Interviewer: The site on this target, a dinitrogenase iron-molybdenum cofactor biosynthesis protein, is mostly helical, with small alanines and an isoleucine among polar side chains. How does a nanobody cover the nonpolar patches while satisfying the hydrogen-bonding groups beside them?

The target sequence, possibly a single domain, is: MKICVTATGPGLEAPADPRFGRCAYFVIVDVDTMVAESISNSSASAASGAGIQAAQTIANAGAAALITGNIGPNAAETLKAAGVKVYLASGGTVREAVERFKKGELTETSSASVQPHSGMGRGGGRGGGRGGGRGQGGQNR

The starting nanobody is: DVQLVESGGGLVQPGGSLRLSCAASESISSFKVMAWYRQGPGEQRELVAVITSGGSGIYADSVKGRFTISRDNAKNMVYLLMSNLRPEDTAVYYCNRLSDGPWGQGTQVTVSS

Co-folded model of the target and the binder:
């Protein structure tokens, strides 16, 4: 059984990347052998549709499941329709995410997730700081 | 080594319709997701729609409600029915099973009054 983890670099020791459509790498892991194949994400720079493009890539690479931090609605719909189950996890390495999956510690999601980013979660600024005065328009997402 | 050949493009007036075809050199039944992309003048290639092996179509917001993707596994064909075309739909259209290529020559769609 092959699963995909979104990552910032190649291999099992890479940090997991919370972004699905714009992550740096897809790490495809055979959960029985722990052999990993790493695919550089060519959709990361797409003007639009990066999540759907990423979903096309991992579904056609033979992944039966995806572990990522968040995922847009069109990407989630594409993966569901392609028979790829989606699991949400935060932090750690690719190896740690796979081990949690094998232990049944992750819960399948059926819908999109988008992390809030109206100034929260950056540099410790959760609600007291500014969301980003000068350059904040919709760009602080 | 799968070859995909696009056809069915042409010149059409705004509000018109076209059906694009994608012929595959081998069986497409094993491809979980097939897609149409397009590239307008001076623009990056962008996703238009995907079709899953189960027959579900998922669309970019810019074409939702106007375009319909379908597949015929027995004929190794993928189709894009485009309705209510607008000048902004002018592009070369490509079908593909991988988001990073290789790309065929595509088929030109021109929407002009």
């Amino acid at each position: 059984m092959k699963i995909c983890v979104t990552a910032t670099g190649p291999g099992l020791e890479a940090p997991a990347d919370p972004r699905f459509g714009r992550c740096a790498y897809f790490v495809i892991v055979d959960v029985d052998t722990m052999v990993a194949e790493s695919i550089s994400n060519s959709s990361a720079s797409a003007a639009s549709g990066a999540g759907i493009q990423a979903a096309q890539t991992i579904a056609n690479a033979g992944a039966a499941a995806l572990i990522t931090g968040n995922i847009g609605p069109n990407a989630a719909e594409t993966l569901k329709a392609a028979g790829v189950k989606v699991y949400l996890a935060s932090g750690g390495t690719v190896r740690e995410a796979v081990e949690r999956f094998k232990k049944g510690e992750l819960t399948e999601t059926s819908s999109a997730s988008v992390q809030p980013h109206s100034g929260m979660g950056r540099g410790g600024g959760r609600g007291g700081g500014r969301g980003g005065g000068r350059g904040q328009g919709g760009q602080n997402r | 080594d799968v070859q995909l050949v696009e056809s069915g493009g042409g010149l059409v007036q705004p509000g018109g319709s076209l059906r694009l075809s994608c012929a595959a050199s081998e069986s497409i039944s094993s491809f979980k997701v097939m897609a149409w992309y397009r590239q307008g003048p001076g623009e990056q290639r962008e996703l238009v729609a995907v079709i899953t092996s189960g027959g579900s179509g998922i669309y970019a917001d810019s074409v939702k409600g106007r375009f319909t993707i379908s597949r015929d596994n027995a004929k190794n064909m993928v189709y894009l029915l485009m309705s209510n075309l607008r000048p902004e739909d002018t592009a070369v259209y490509y079908c593909n099973r991988l988001s990073d290529g290789p790309w065929g020559q595509g088929t030109q769609v021109t929407v002009s009054s």

Designer: Its CDR1 and CDR3 loops meet the helix carrying target Q56 and N60. CDR2 lies against target I52 and a second helix, from E77 to A82, while framework residues reach I52, Q53, Q56 and S48. Numbering runs sequentially along each chain, not by an antibody scheme. All structures and binding effects here are computed, and none has been checked by experiment.

Interviewer: What comes of the first step, F to V at position 31 in CDR1 and R to K at position 97 in CDR3?

Designer: The pair is predicted to be strongly advantageous and becomes the running best. Position 31 still only grazes target N60, and position 97 keeps its backbone hydrogen bonds to target Q56 and N60. Binder I58 gains contact with target I52, but that hardly explains so large a gain, and neither replacement can be credited alone.

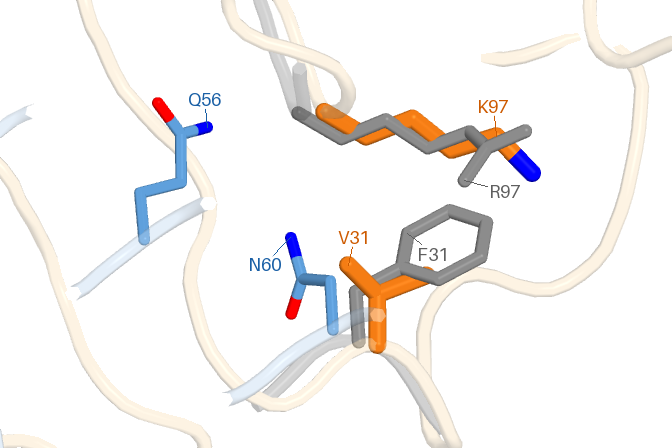
R to K at 97 and F to V at 31 near target Q56 and N60, with old side chains gray, new ones orange and target residues blue. Each close-up shows one of several predicted models, with close polar atoms joined by dashes; the text follows the consensus of the predictions, so the two can differ.

Interviewer: And N to Y at position 96, in CDR3?

Designer: The modelled interaction gets much weaker, so N96 stays. The backbone bond to target Q56 survives, but binder K97 loses its own bond to Q56, and S99 loses its packing against target Q53. The bulky ring may displace the loop.

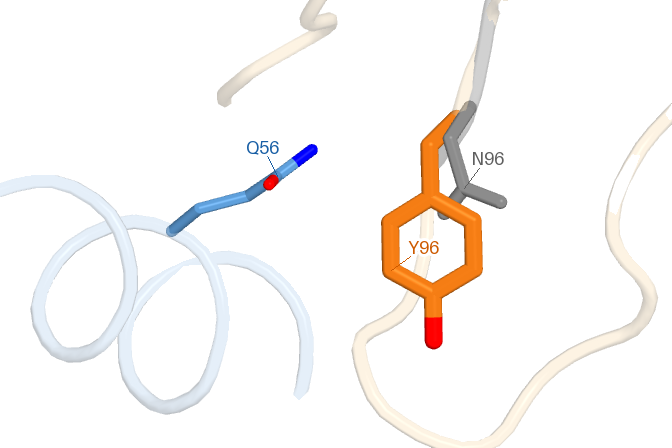
N to Y at 96, with target Q56.

Interviewer: What about I to L at position 58, in CDR2, with S to D at position 99, in CDR3?

Designer: The calculation heavily disfavors them, and both are dropped. Binder I58 rests against target I52, E77 and T78, while S99 touches target Q53 and hydrogen-bonds to T57. The variant has no reliable placement, so I cannot tell whether the altered branching or the added charge matters more.

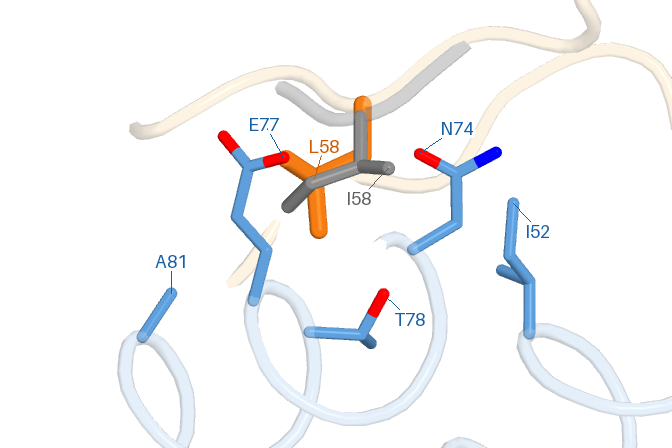
I to L at 58, laid onto the earlier design's pose, near target I52, E77 and T78.

Interviewer: Next come V to I at position 33, T to L at position 52 and S to T at position 56.

Designer: That variant is far less likely to bind, by the model, and is set aside. In CDR1, I33 keeps valine's contacts with target Q56 and N60. In CDR2, L52 still meets target A81 and A82, and binder position 56 loses only a faint touch on A81. These contacts leave the drop unexplained.

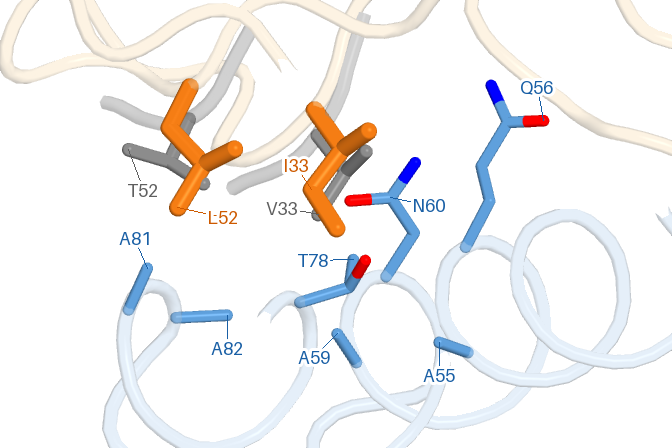
V to I at 33 and T to L at 52, near target Q56, N60, A81 and A82.

Interviewer: Suppose T to L at position 52 comes with V to T at position 50, also in CDR2?

Designer: This is predicted to be severely damaging, and neither is kept. Binder V50 covers target I52 and binder T52 covers target A81 and A82, but the model cannot place the variant with confidence. A hydroxyl may suit the isoleucine poorly, or leucine may crowd the alanines.

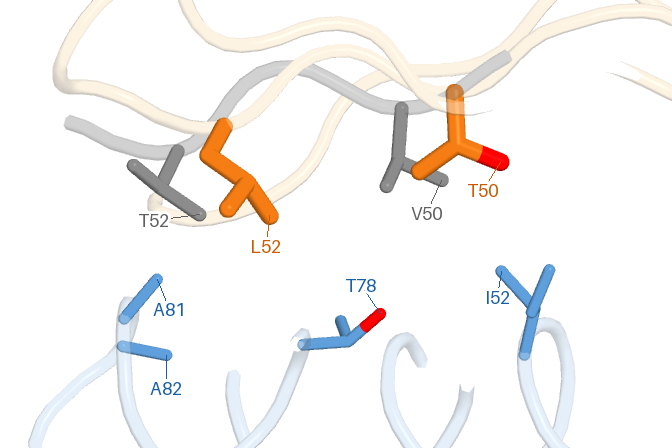
T to L at 52 and V to T at 50, near target I52, A81 and A82.

Interviewer: How does K to N at position 97 fare alone?

Designer: It is strongly disfavored by the calculation, so K97 remains. Lysine bonds to target Q56 and N60 through its backbone, which asparagine also has, yet the pose becomes uncertain. Perhaps a long, positive side chain helps position this loop.

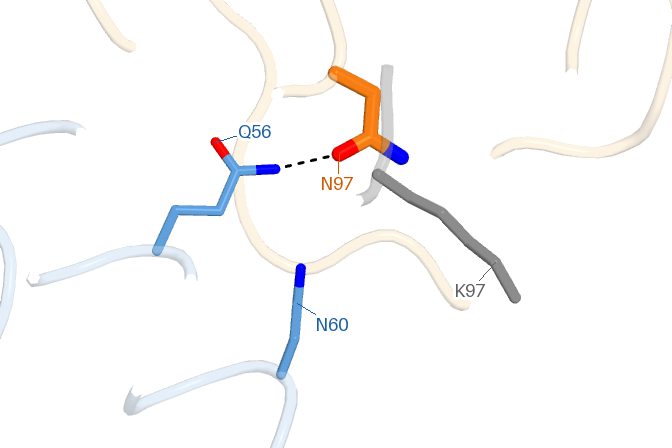
K to N at 97, with target Q56 and N60.

Interviewer: And T to N at position 52?

Designer: The modelled interaction weakens sharply, and T52 stays. Its contact with target A81 and A82 gives way to no dependable pose. Threonine's compact, branched shape and methyl group probably fit those alanines better than an amide does.

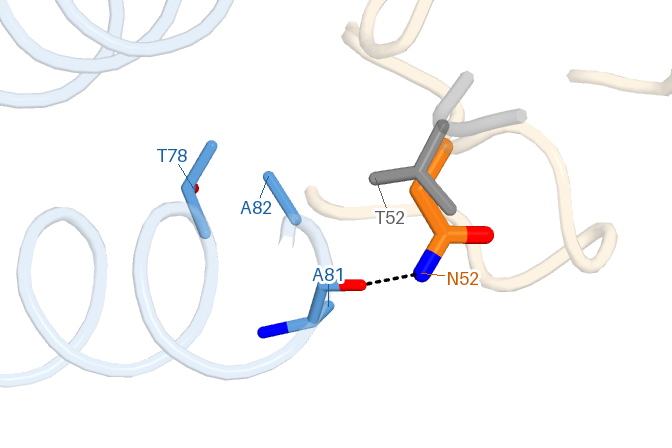
T to N at 52, near target T78, A81 and A82.

Interviewer: What does L to R at position 98 do in CDR3?

Designer: It makes the nanobody more likely to bind, by the model, and joins the running best. Both side chains merely brush target Q56, so the contacts offer no explanation. Arginine may simply suit these polar surroundings better.

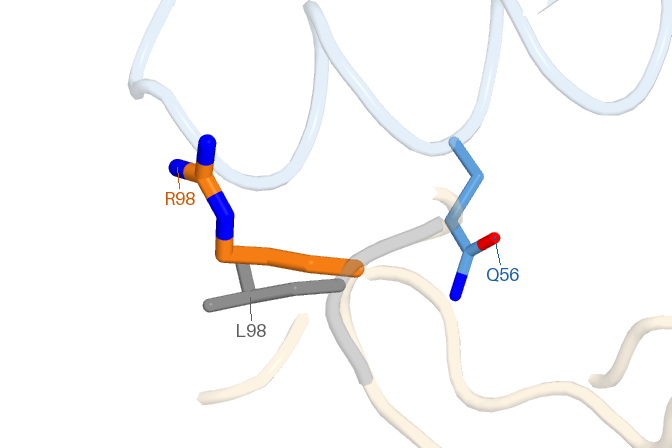
L to R at 98, with target Q56.

Interviewer: Now take K to N at position 32 and A to G at position 35, both in CDR1, with T to W at position 52.

Designer: The combination is predicted to be very damaging and is discarded. Binder N32 keeps the backbone bond to target N60 and trades contact with A59 for packing and a hydrogen bond at A82. Binder W52 holds target A81 but loses A82, position 35 stays marginal, and S99 gains a backbone bond to target S42. Tryptophan's bulk is a suspect, though it is not isolated.

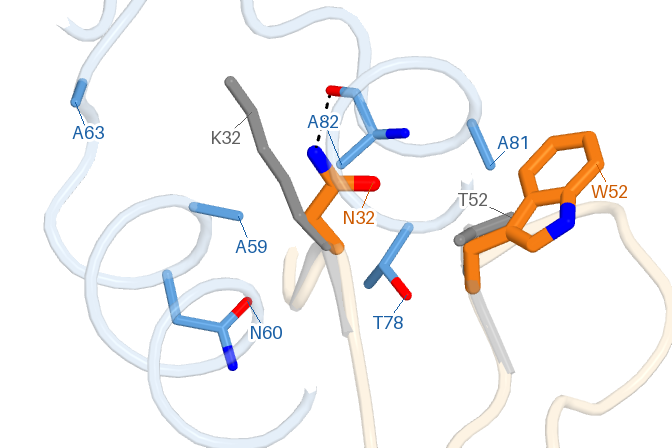
K to N at 32 and T to W at 52, near target A59, N60, A81 and A82.

Interviewer: What if A to G at position 35 comes with K to R at position 32 and G to S at position 101, in CDR3?

Designer: The modelled interaction gets stronger, and all three carry forward. Binder R32 keeps lysine's contacts and adds hydrogen bonds to the backbone of target A59, A63 and A82. Its guanidinium group can donate to several carbonyls at once, a plausible but unisolated source of the gain. G35 and S101 make little or no contact. Binder R98 now touches target N60, while S99 loses its bond to T57.

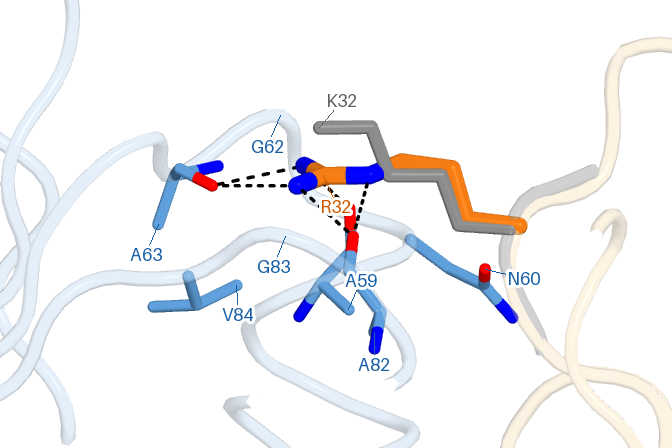
K to R at 32, near target A59, N60, A63 and A82.

Interviewer: And S to A at position 99 with D to Q at position 100, both in CDR3?

Designer: They are predicted to be tolerated, with no real change, so the running best stands. Position 99 loses a hydrogen bond to target Q53 but still lies against it, and binder R98 leaves target N60. Both new residues bond to target S42, A99 through its backbone, which may balance the losses.

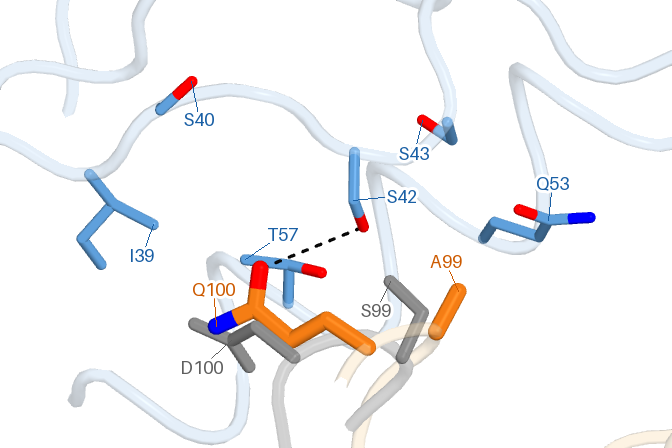
S to A at 99 and D to Q at 100, near target S42 and Q53.

Interviewer: What follows from I to D at position 58 and N to E at position 96?

Designer: The calculation disfavors the pair, and it is not kept. Binder D58 still meets target I52 and bonds to T78, but gives up packing against E77 and T78, and its charge may be unwelcome near E77. Binder E96 retains the backbone bond to target Q56. Elsewhere, binder E46, R98 and S99 lose links to target S48, N60 and Q53, respectively.

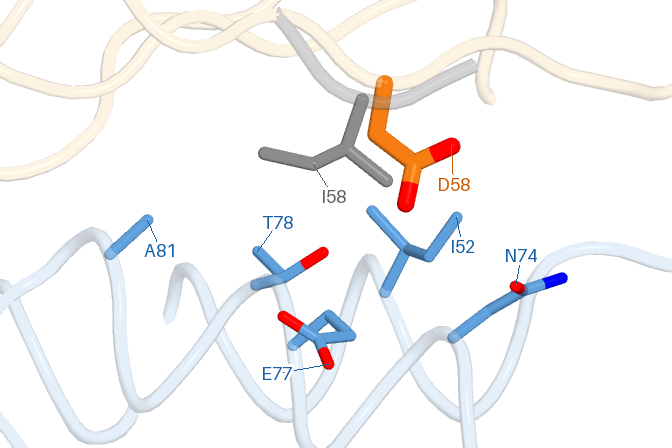
I to D at 58, near target I52, E77 and T78.

Interviewer: How about V to I at position 33 together with D to Q at position 100?

Designer: This pairing is predicted to be advantageous and becomes the running best. Binder I33 keeps valine's contacts and extends to target A59 and A82, apparently filling space between the helices. Q100 has no lasting contact, but binder R98 shifts from target N60 to bond with S42 and Q53. The predicted gain comes despite binder E46 and K97 losing bonds to target S48 and Q56, and either replacement could contribute.

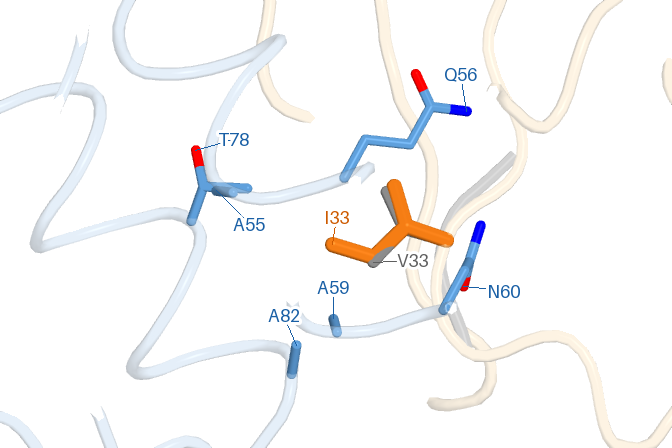
V to I at 33, near target Q56, A59, N60 and A82.

Interviewer: Then R to K at position 32 with I to L at position 33?

Designer: That design is less likely to bind, by the model, so R32 and I33 remain. Binder L33 adds contact with target T78, and the E46 and K97 bonds return. But lysine lacks arginine's bonds to the target backbone, binder T52 loses target A82, and R98 loses its bonds to S42 and Q53. Those losses seem to outweigh the gains.

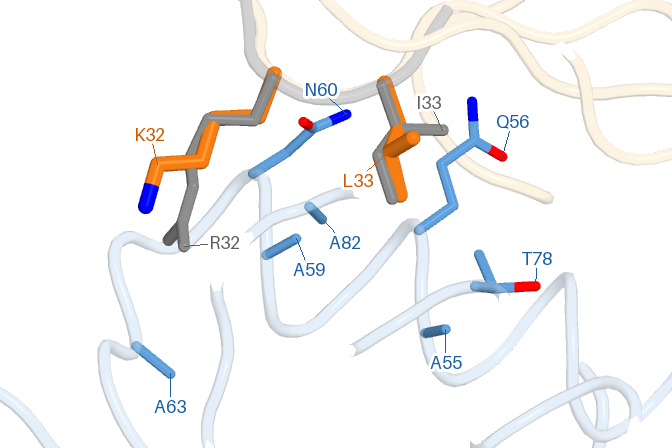
I to L at 33 and R to K at 32, near target A59, A63, T78 and A82.

Interviewer: And R to W at position 32 by itself?

Designer: The modelled interaction gets far weaker, and arginine stays. Tryptophan preserves the contacts with target A59 and N60 but not the bonds to the backbone of A59, A63 and A82. Binder R98 also lets go of target S42 and Q53, although S99 and Q100 take up contacts there. This suggests that bulk cannot substitute for arginine's donors.

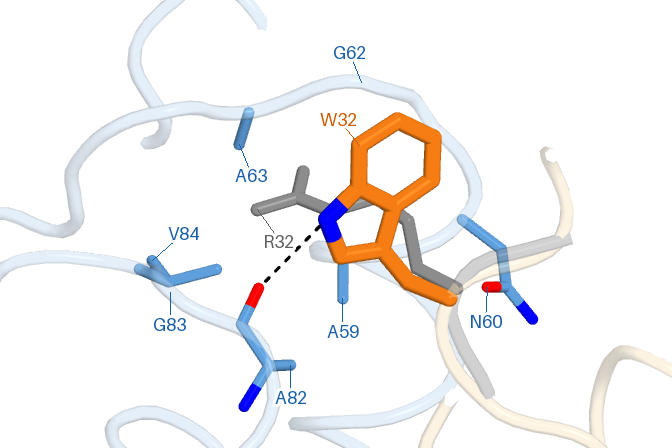
R to W at 32, near target A59, A63 and A82.

Interviewer: What happens with I to N at position 33 and K to T at position 97?

Designer: They are predicted to be highly damaging and are left behind. Binder I33 nestles against target Q56, A59 and A82, and K97 bonds to N60, but the variant has no trustworthy pose. An amide may be a poor filler between alanines, and shortening position 97 is already suspect.

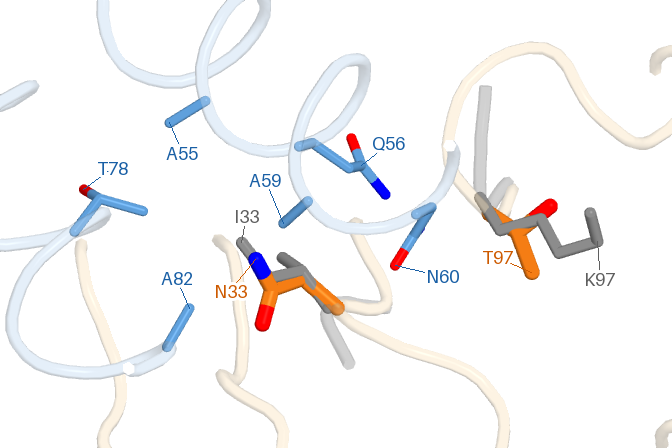
I to N at 33 and K to T at 97, laid onto the earlier design's pose, near target Q56, A59, N60 and A82.

Interviewer: And V to T at position 31 with V to N at position 50?

Designer: The calculation strongly disfavors them, leaving the running best unchanged. Position 31 stays at the fringe of target N60. Binder N50 still touches target I52 and bonds to its backbone, and K97 regains Q56. However, binder I33 loses its bond to target Q56, and R98 its bonds to S42 and Q53. A polar group beside the target's isoleucine may unsettle the fit.

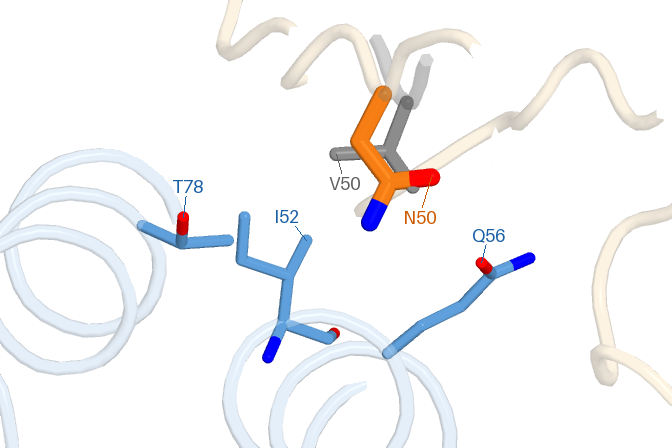
V to N at 50, near target I52, Q56 and T78.

Interviewer: Which design comes out best overall?

Designer: The one from step 13, which carries V31, R32, I33, G35, K97, R98, Q100 and S101. It is far more likely to bind than the start, by the model, and its predicted interface is confident.

Its sequence is: DVQLVESGGGLVQPGGSLRLSCAASESISSVRIMGWYRQGPGEQRELVAVITSGGSGIYADSVKGRFTISRDNAKNMVYLLMSNLRPEDTAVYYCNKRSQSPWGQGTQVTVSS

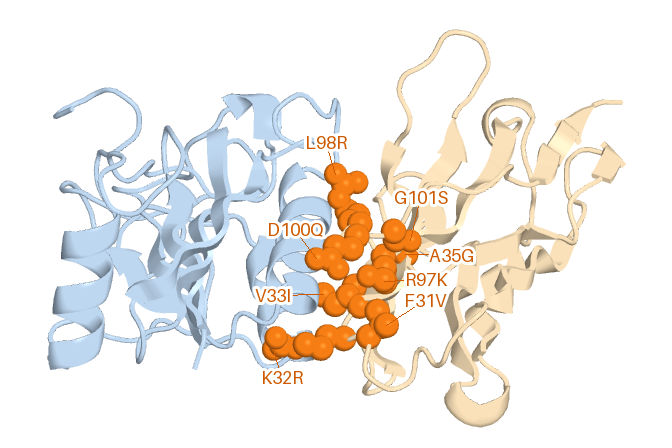
The final complex, with the target pale blue, the binder pale orange and side chains that differ from the start as orange spheres.

Interviewer: So what does this target want from a binder?

Designer: The predictions favor arginine at binder position 32, donating hydrogen bonds to the backbone of target A59, A63 and A82, beside isoleucine at 33 between the helices. They favor nonpolar V50 and I58 over target I52, and compact T52 against target A81 and A82. In CDR3 they favor N96 and K97, whose backbones bond to target Q56 and N60, and R98, which in the final model reaches target S42, Q53 and T57. Framework Y37 and L47 complete the interface, though neither is varied.

The predictions argue against aromatic rings at binder positions 32 and 96, asparagine or threonine at 97, and larger side chains at 52. They also discourage polar residues at 33, 50 and 58, though that evidence comes only from combined replacements. A new hydrogen bond is no guarantee of a predicted gain when it comes at the cost of existing contacts.